Nanobody variants against H/ACA ribonucleoprotein complex subunit 2

A surface that mixes nonpolar side chains, charged groups and exposed backbone poses a chemical problem: a binder must shield the nonpolar parts from water while leaving each polar group a partner. This series met that problem on H/ACA ribonucleoprotein complex subunit 2 from Tubulinosematidae, using a 118-residue nanobody (VHH). Every structure and effect described here came from a computational prediction of the interface, and none was measured.

Target sequence: MTTSSIDPRATPLASEDQCSQLYTKIKILRNAKNVRIGINEVTKVLNDGKAQLVAIAADIVPFEIIQTLPMICEDKNVSFIFCRSSAALGNATGVNRASACVIFYTNDNEYKRNDKIIKDLKLTLG

Starting nanobody: QVQLVESGGGLVQAGGSLRLSCVVSGSVSGIKTMGWYRQAPGKQRELVAAIKYVGFTEYVDSVKGRFTISKDNAKKTVYLQMNSLKPEDTADYFCNLKRMFNPSDEVWGQGTQVTVSS

The two are predicted to dock like this:
């Protein structure tokens, strides 16, 4: 396994354990419509005002593809974290390809239990 | 566990300058915002300046053009450069940290006094 270089701009960077927690929660939430995948969908959800957390793959080359996501997240007051592998992120979402980013978002009434799962994930991240 | 340590306050004549420093000690997984607040005797604590993780800044109108907030991520330090100081800037200045993933769980420093004499 080759060691890949993570761009220094990919901060905050999730630890191996934090990445595992992210992937587990994505798998739980992907069928409950609390997760959207990919830069276009993540940007749309960020503009809707229900976003809770964005996971961004740190190994995307060139970094300029994902570099605006932290800025959008800060503009929209949404937490973000870089994870280490776009392949692992894609696998967690159930697609057969690498994914650049995933957004966790909440629905108002029918998914309040899922809101707690997202809140608890954020507490685990620290 | 996470502590903020301010330094750089003191007595200065009007028109003078001071540079406040705030060092983050301990382990923190993500910082959303760091900022400076001030509180004059008998008044409510007010935001002076804030800097977000990616570098966006915010200032209260009364200090725009005179104060500059900046950070050094490697040293885990935020600075407030205060120029053209006025007696109205006299206050206790407090550093504040909001966490990326738990922003309601704020950290405050002990404060550093700035006194601007006429």

Residues were numbered sequentially along each chain, without an antibody numbering scheme. Each variant was made from, and compared with, the current lead, meaning the best design up to that point.

When the edit of asparagine 102 to aspartate was put into the binder, predicted affinity for the target fell. Asn102, in the CDR3 loop, had rested against target Leu123, whereas the variant could not be placed on the target with confidence. Since the two side chains are nearly the same shape, the likely cause was the new negative charge or the loss of the amide as a hydrogen bond donor. The starting design remained the current lead.

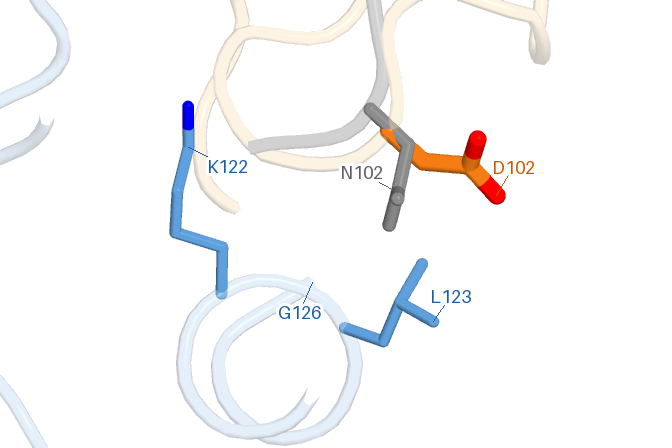
Binder asparagine 102 (gray, the old side chain) to aspartate (orange, the new one), with target Lys122, Leu123 and Gly126 in blue. The close-ups each come from a single predicted structure, whose polar contacts are dashed; a bond that most other predictions lack is treated as absent in the text.

With serine 29 to alanine, in CDR1, the modelled complex seemed more loosely bound. The serine had formed a hydrogen bond to the backbone of target Leu125, and no reliable binding arrangement emerged for the alanine variant. Alanine is serine without the hydroxyl, which suggested that this bond helped to seat the starting design. Ser29 was retained.

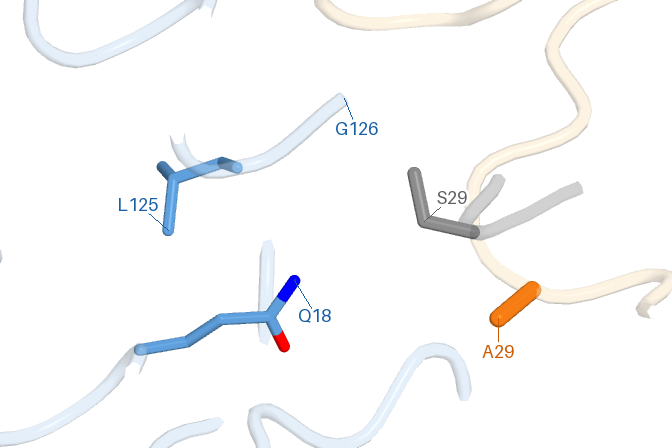
Binder serine 29 to alanine, shown with target Gln18, Leu125 and Gly126.

The predicted affinity conferred by methionine 100 to asparagine trailed that of the current lead. Met100, in CDR3, had lain against target Ser79 and Phe80 and made a backbone hydrogen bond to Ser79. The variant's placement was too uncertain for its contacts to be read. Asparagine offers the same backbone groups, so the trouble probably lay in putting a short polar side chain where a long nonpolar one had been. The edit was dropped.

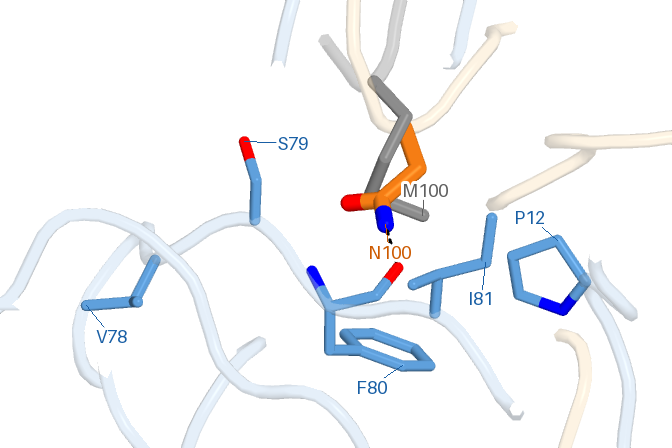
Binder methionine 100 to asparagine, with target Pro12, Val78, Ser79, Phe80 and Ile81.

The CDR1 edit of glycine 30 to phenylalanine seemed to help binding in the prediction. Glycine had made no consistent contact with the target, while the new ring settled against target Pro12. Aromatic faces pair well with proline rings, and covering this loop residue plausibly explained the gain. Elsewhere, binder Val54 reached target Phe80, the backbone of binder Gly55 gained a hydrogen bond to target Glu74, and binder Met100 lost its packing against Phe80. This variant became the current lead.

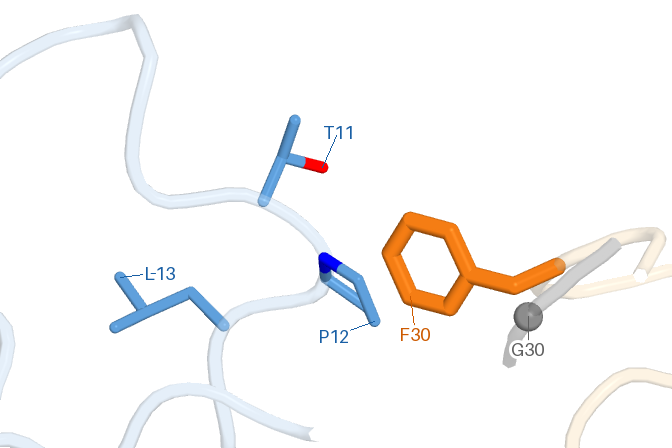
Binder glycine 30 to phenylalanine, beside target Thr11, Pro12 and Leu13.

When tyrosine 53 to arginine was applied in CDR2, binding was predicted to weaken sharply. Tyr53 had covered target Thr11, Pro12 and Phe80, with a hydrogen bond to Thr11 and another from its backbone to target Glu74. Arginine preserved those bonds and the Pro12 contact but gave up the packing against Thr11 and Phe80. Binder Met100 and Phe101 picked up contacts, while Gly55 and Asn102 lost hydrogen bonds. A flexible, charged chain appeared to be a poor substitute for a ring on this largely nonpolar patch, and Tyr53 stayed.

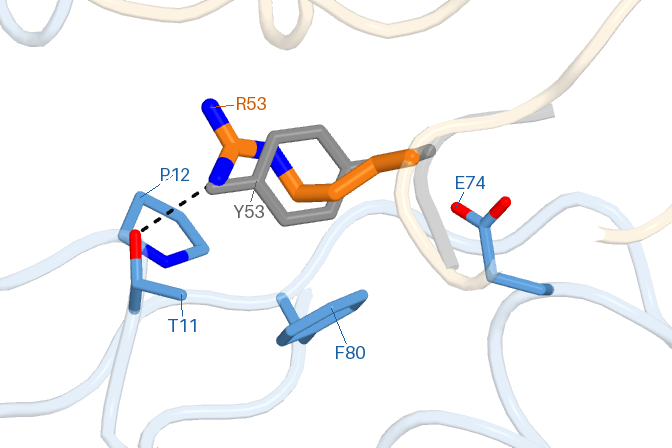
Binder tyrosine 53 to arginine, with target Thr11, Pro12, Glu74 and Phe80.

With phenylalanine 30 to tyrosine, the modelled complex seemed about as tightly bound as before. Either ring lay against target Pro12, and the added hydroxyl found no steady partner, which was consistent with the neutral result. The current lead was unchanged.

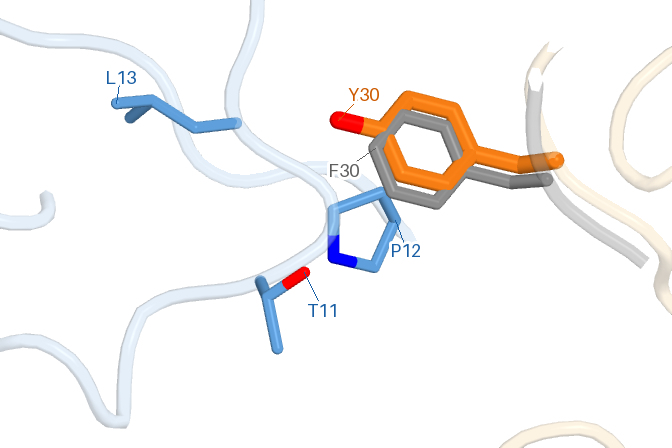
Binder phenylalanine 30 to tyrosine, beside target Thr11, Pro12 and Leu13.

The computed affinity conferred by tyrosine 53 to phenylalanine roughly equalled that of the current lead. Removing the hydroxyl removed the hydrogen bond to target Thr11, but the ring still covered Thr11, Pro12 and Phe80, and the backbone still bonded to target Glu74. Arginine had kept the Thr11 bond and fared much worse, so together these variants implied that ring packing mattered more than that bond. With no gain to carry forward, Tyr53 was kept.

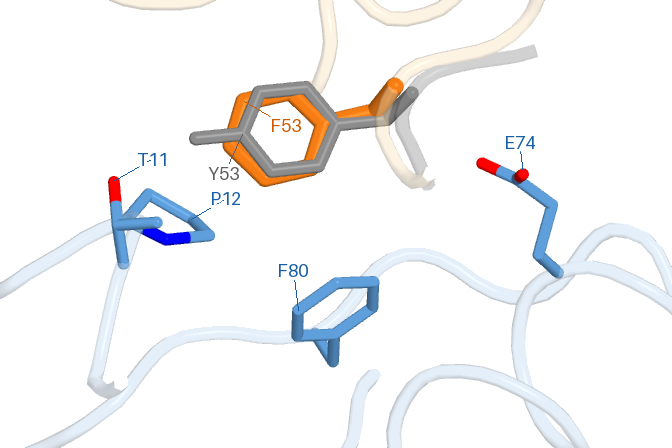
Binder tyrosine 53 to phenylalanine, with target Thr11, Pro12, Glu74 and Phe80.

When valine 54 to leucine was introduced into CDR2, predicted affinity rose. Valine had touched target Pro70, Glu74 and Phe80 and made a backbone hydrogen bond to Glu74. Leucine did all of this and also reached Met71 on the target helix. The longer aliphatic chain probably filled the space more completely, outweighing the loss of the bond from binder Gly55 to Glu74 and of the contact between binder Phe56 and target Asp75. The current lead now carried Phe30 and Leu54.

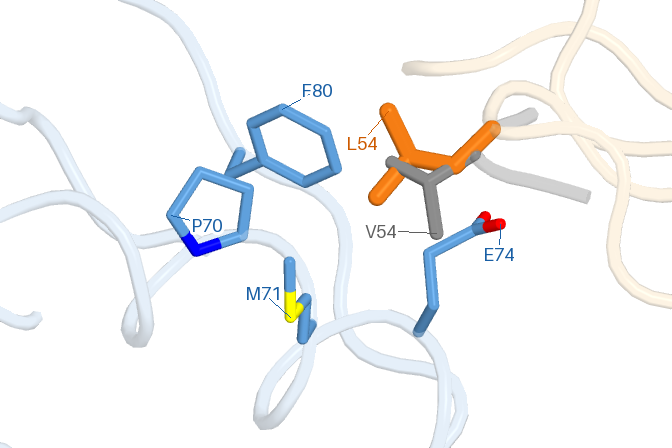
Binder valine 54 to leucine, with target Pro70, Met71, Glu74 and Phe80.

The neighboring edit of glycine 55 to alanine seemed neutral for predicted binding. Both residues only grazed target Glu74, so the extra methyl group apparently had little to grip or to collide with. It was not carried forward.

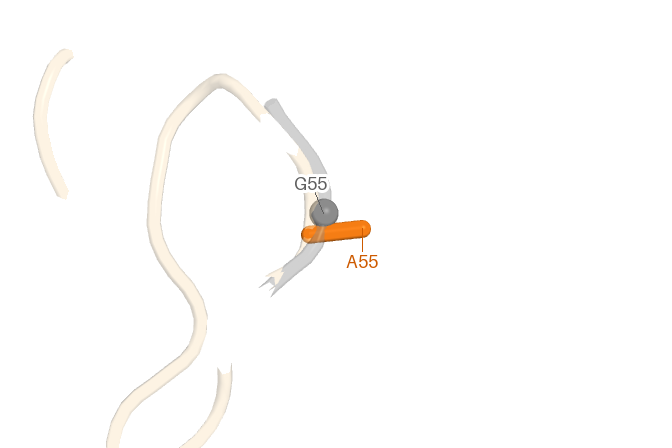
Binder glycine 55 to alanine, with no target residue near enough to be drawn.

Once leucine 54 to arginine was applied, the hold on the target was expected to weaken. Arginine maintained the contacts with target Pro70, Glu74 and Phe80, including the backbone hydrogen bond, but missed Met71, and binder Tyr53 came away from Phe80. No salt bridge to Glu74 appeared despite the opposite charges. The edit seemed to trade nonpolar contact for an unrewarded charge, and Leu54 stayed.

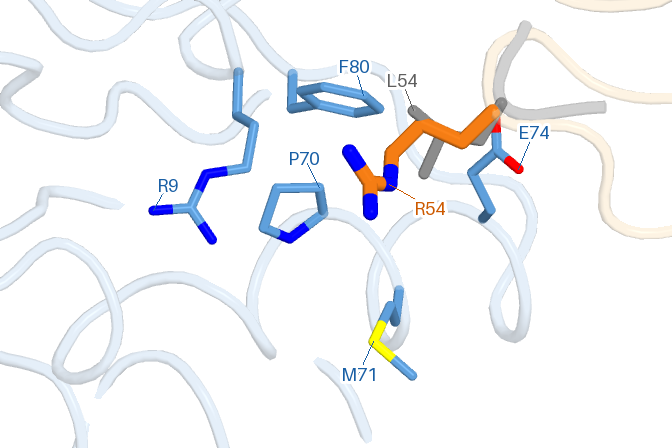
Binder leucine 54 to arginine, with target Arg9, Pro70, Met71, Glu74 and Phe80.

With leucine 54 to lysine, the modelled complex seemed far more loosely bound. Leucine had fitted among target Pro70, Met71, Glu74 and Phe80, but the lysine variant had no dependable position on the target. Its compact charge is costly to strip of water, which may be why it fared even worse than arginine, although there were no contacts to confirm this. The edit was discarded.

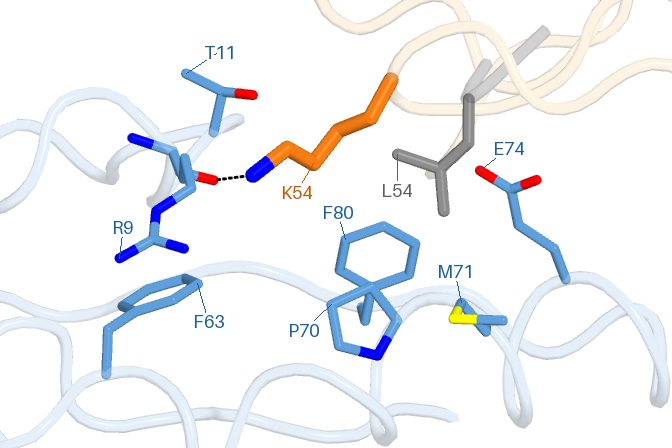
Binder leucine 54 to lysine, among target residues including Pro70, Met71, Glu74 and Phe80.

The predicted affinity conferred by phenylalanine 101 to alanine fell far short of the current lead's. This CDR3 ring had nestled among Leu53 and Ile81 on the target's strands and Lys122, Leu125 and Gly126 at its C-terminal end. With only a methyl group there, no trustworthy arrangement of the complex was found. Phe101 therefore looked like a hydrophobic anchor, and it was retained.

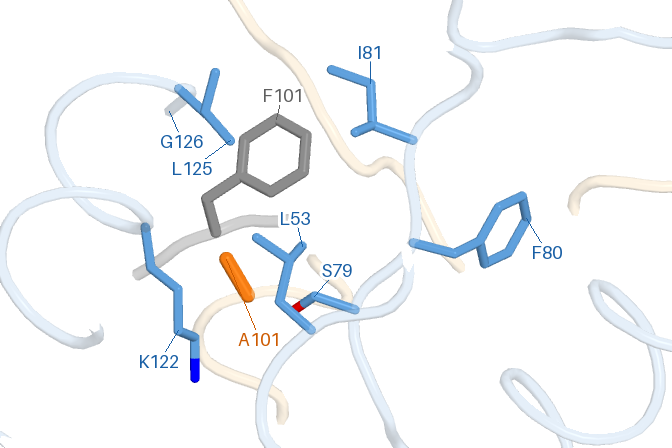
Binder phenylalanine 101 to alanine, among target residues including Leu53, Ile81, Lys122, Leu125 and Gly126.

When phenylalanine 30 to tyrosine was put into the binder again, now alongside Leu54, predicted affinity rose. Tyrosine lay against target Pro12 just as phenylalanine had, so the contacts did not explain the improvement. The same edit had been neutral alongside Val54, suggesting either a dependence on background or variation between predictions. The variant with Tyr30 and Leu54 became the current lead.

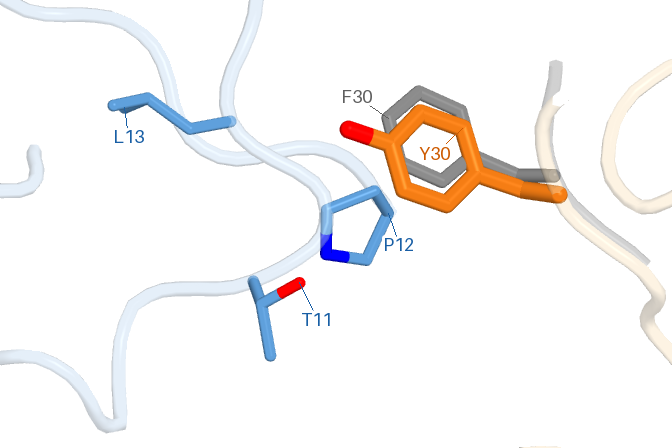
Binder phenylalanine 30 to tyrosine, shown with target Thr11, Pro12 and Leu13.

When tyrosine 53 to threonine was applied, binding was predicted to weaken greatly. Threonine kept the backbone bond to target Glu74 but lost the hydrogen bond to Thr11 and the packing against Thr11, Pro12 and Phe80. Binder Leu54 also parted from Phe80, and binder Asn102 lost its bond to the backbone of target Lys122. A hydrogen bond gained between binder Lys32 and target Asn77 did not compensate. Threonine was probably too small to span the surface that a ring had covered, and Tyr53 stayed.

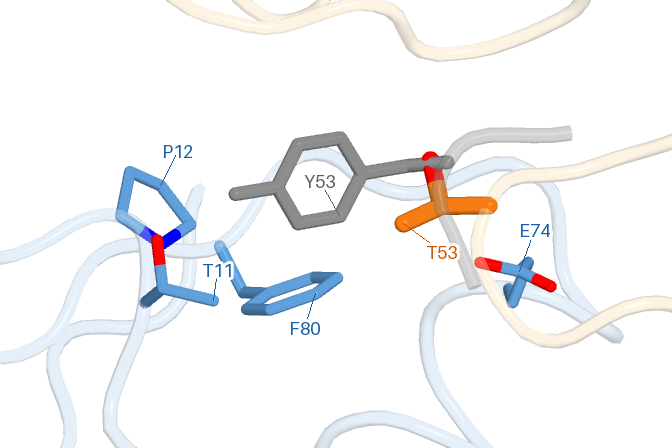
Binder tyrosine 53 to threonine, with target Thr11, Pro12, Glu74 and Phe80.

The edit of leucine 54 to tyrosine seemed to hurt modelled binding. Tyrosine kept target Pro70, Phe80 and the backbone bond to Glu74, touched Thr11, and hydrogen bonded to the backbone of target Arg9 and Thr11, but it no longer packed against Met71 or Glu74. Binder Tyr30 gained a bond to the backbone of target Leu13 and binder Met100 regained Phe80, while binder Tyr53 and Phe56 lost their packing against Phe80 and Glu74, respectively. The new hydrogen bonds apparently did not repay the looser fit along the helix, and the edit was dropped.

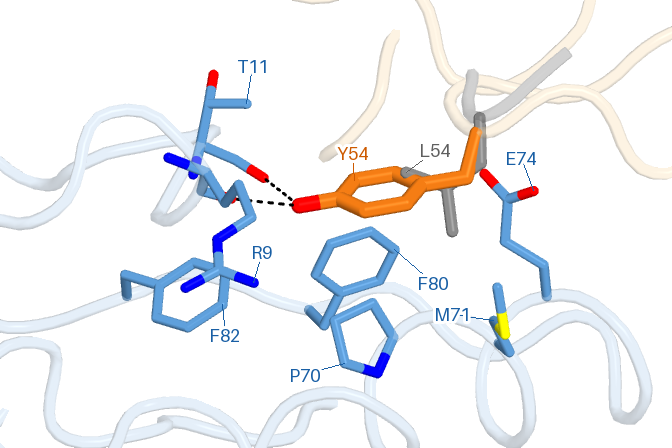
Binder leucine 54 to tyrosine, among target residues including Arg9, Thr11, Pro70, Met71, Glu74 and Phe80.

The best design overall differed from the start by glycine 30 to tyrosine and valine 54 to leucine. Its predicted binding was far better than that of the starting nanobody, though confidence in the modelled interface was moderate.

Final nanobody: QVQLVESGGGLVQAGGSLRLSCVVSGSVSYIKTMGWYRQAPGKQRELVAAIKYLGFTEYVDSVKGRFTISKDNAKKTVYLQMNSLKPEDTADYFCNLKRMFNPSDEVWGQGTQVTVSS

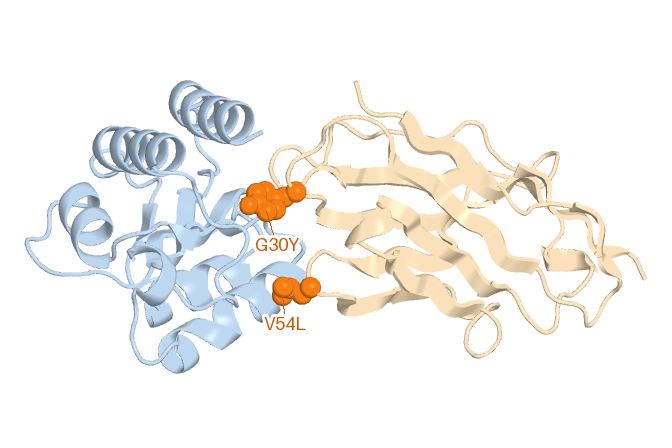
The whole final complex, with the target in pale blue, the binder in pale orange and the side chains that differ from the start as orange spheres.

The predictions favored a binder that covered the target's nonpolar patches with well-fitted side chains. On the binder, that meant an aromatic ring at position 30 against target Pro12, with tyrosine matching or beating phenylalanine; tyrosine or phenylalanine at 53 across target Thr11, Pro12 and Phe80; leucine at 54 reaching target Pro70, Met71 and Phe80; and phenylalanine at 101 among target Leu53, Ile81 and Leu125. Around these, binder Lys52, Phe56 and the backbone at 53 and 54 held target Glu74, while binder Lys32, Met100 and Asn102 engaged target Asn77, Ser79 and the C-terminal end, respectively.

The predictions disfavored small side chains at binder positions 53 and 101, positive charge at 53 or 54 despite the nearby glutamate, tyrosine at 54, asparagine at 100 and aspartate at 102. They also preferred serine to alanine at 29, although its hydrogen bond was absent from the final interface. At positions 53 and 54, they rewarded close nonpolar packing more than side-chain hydrogen bonds.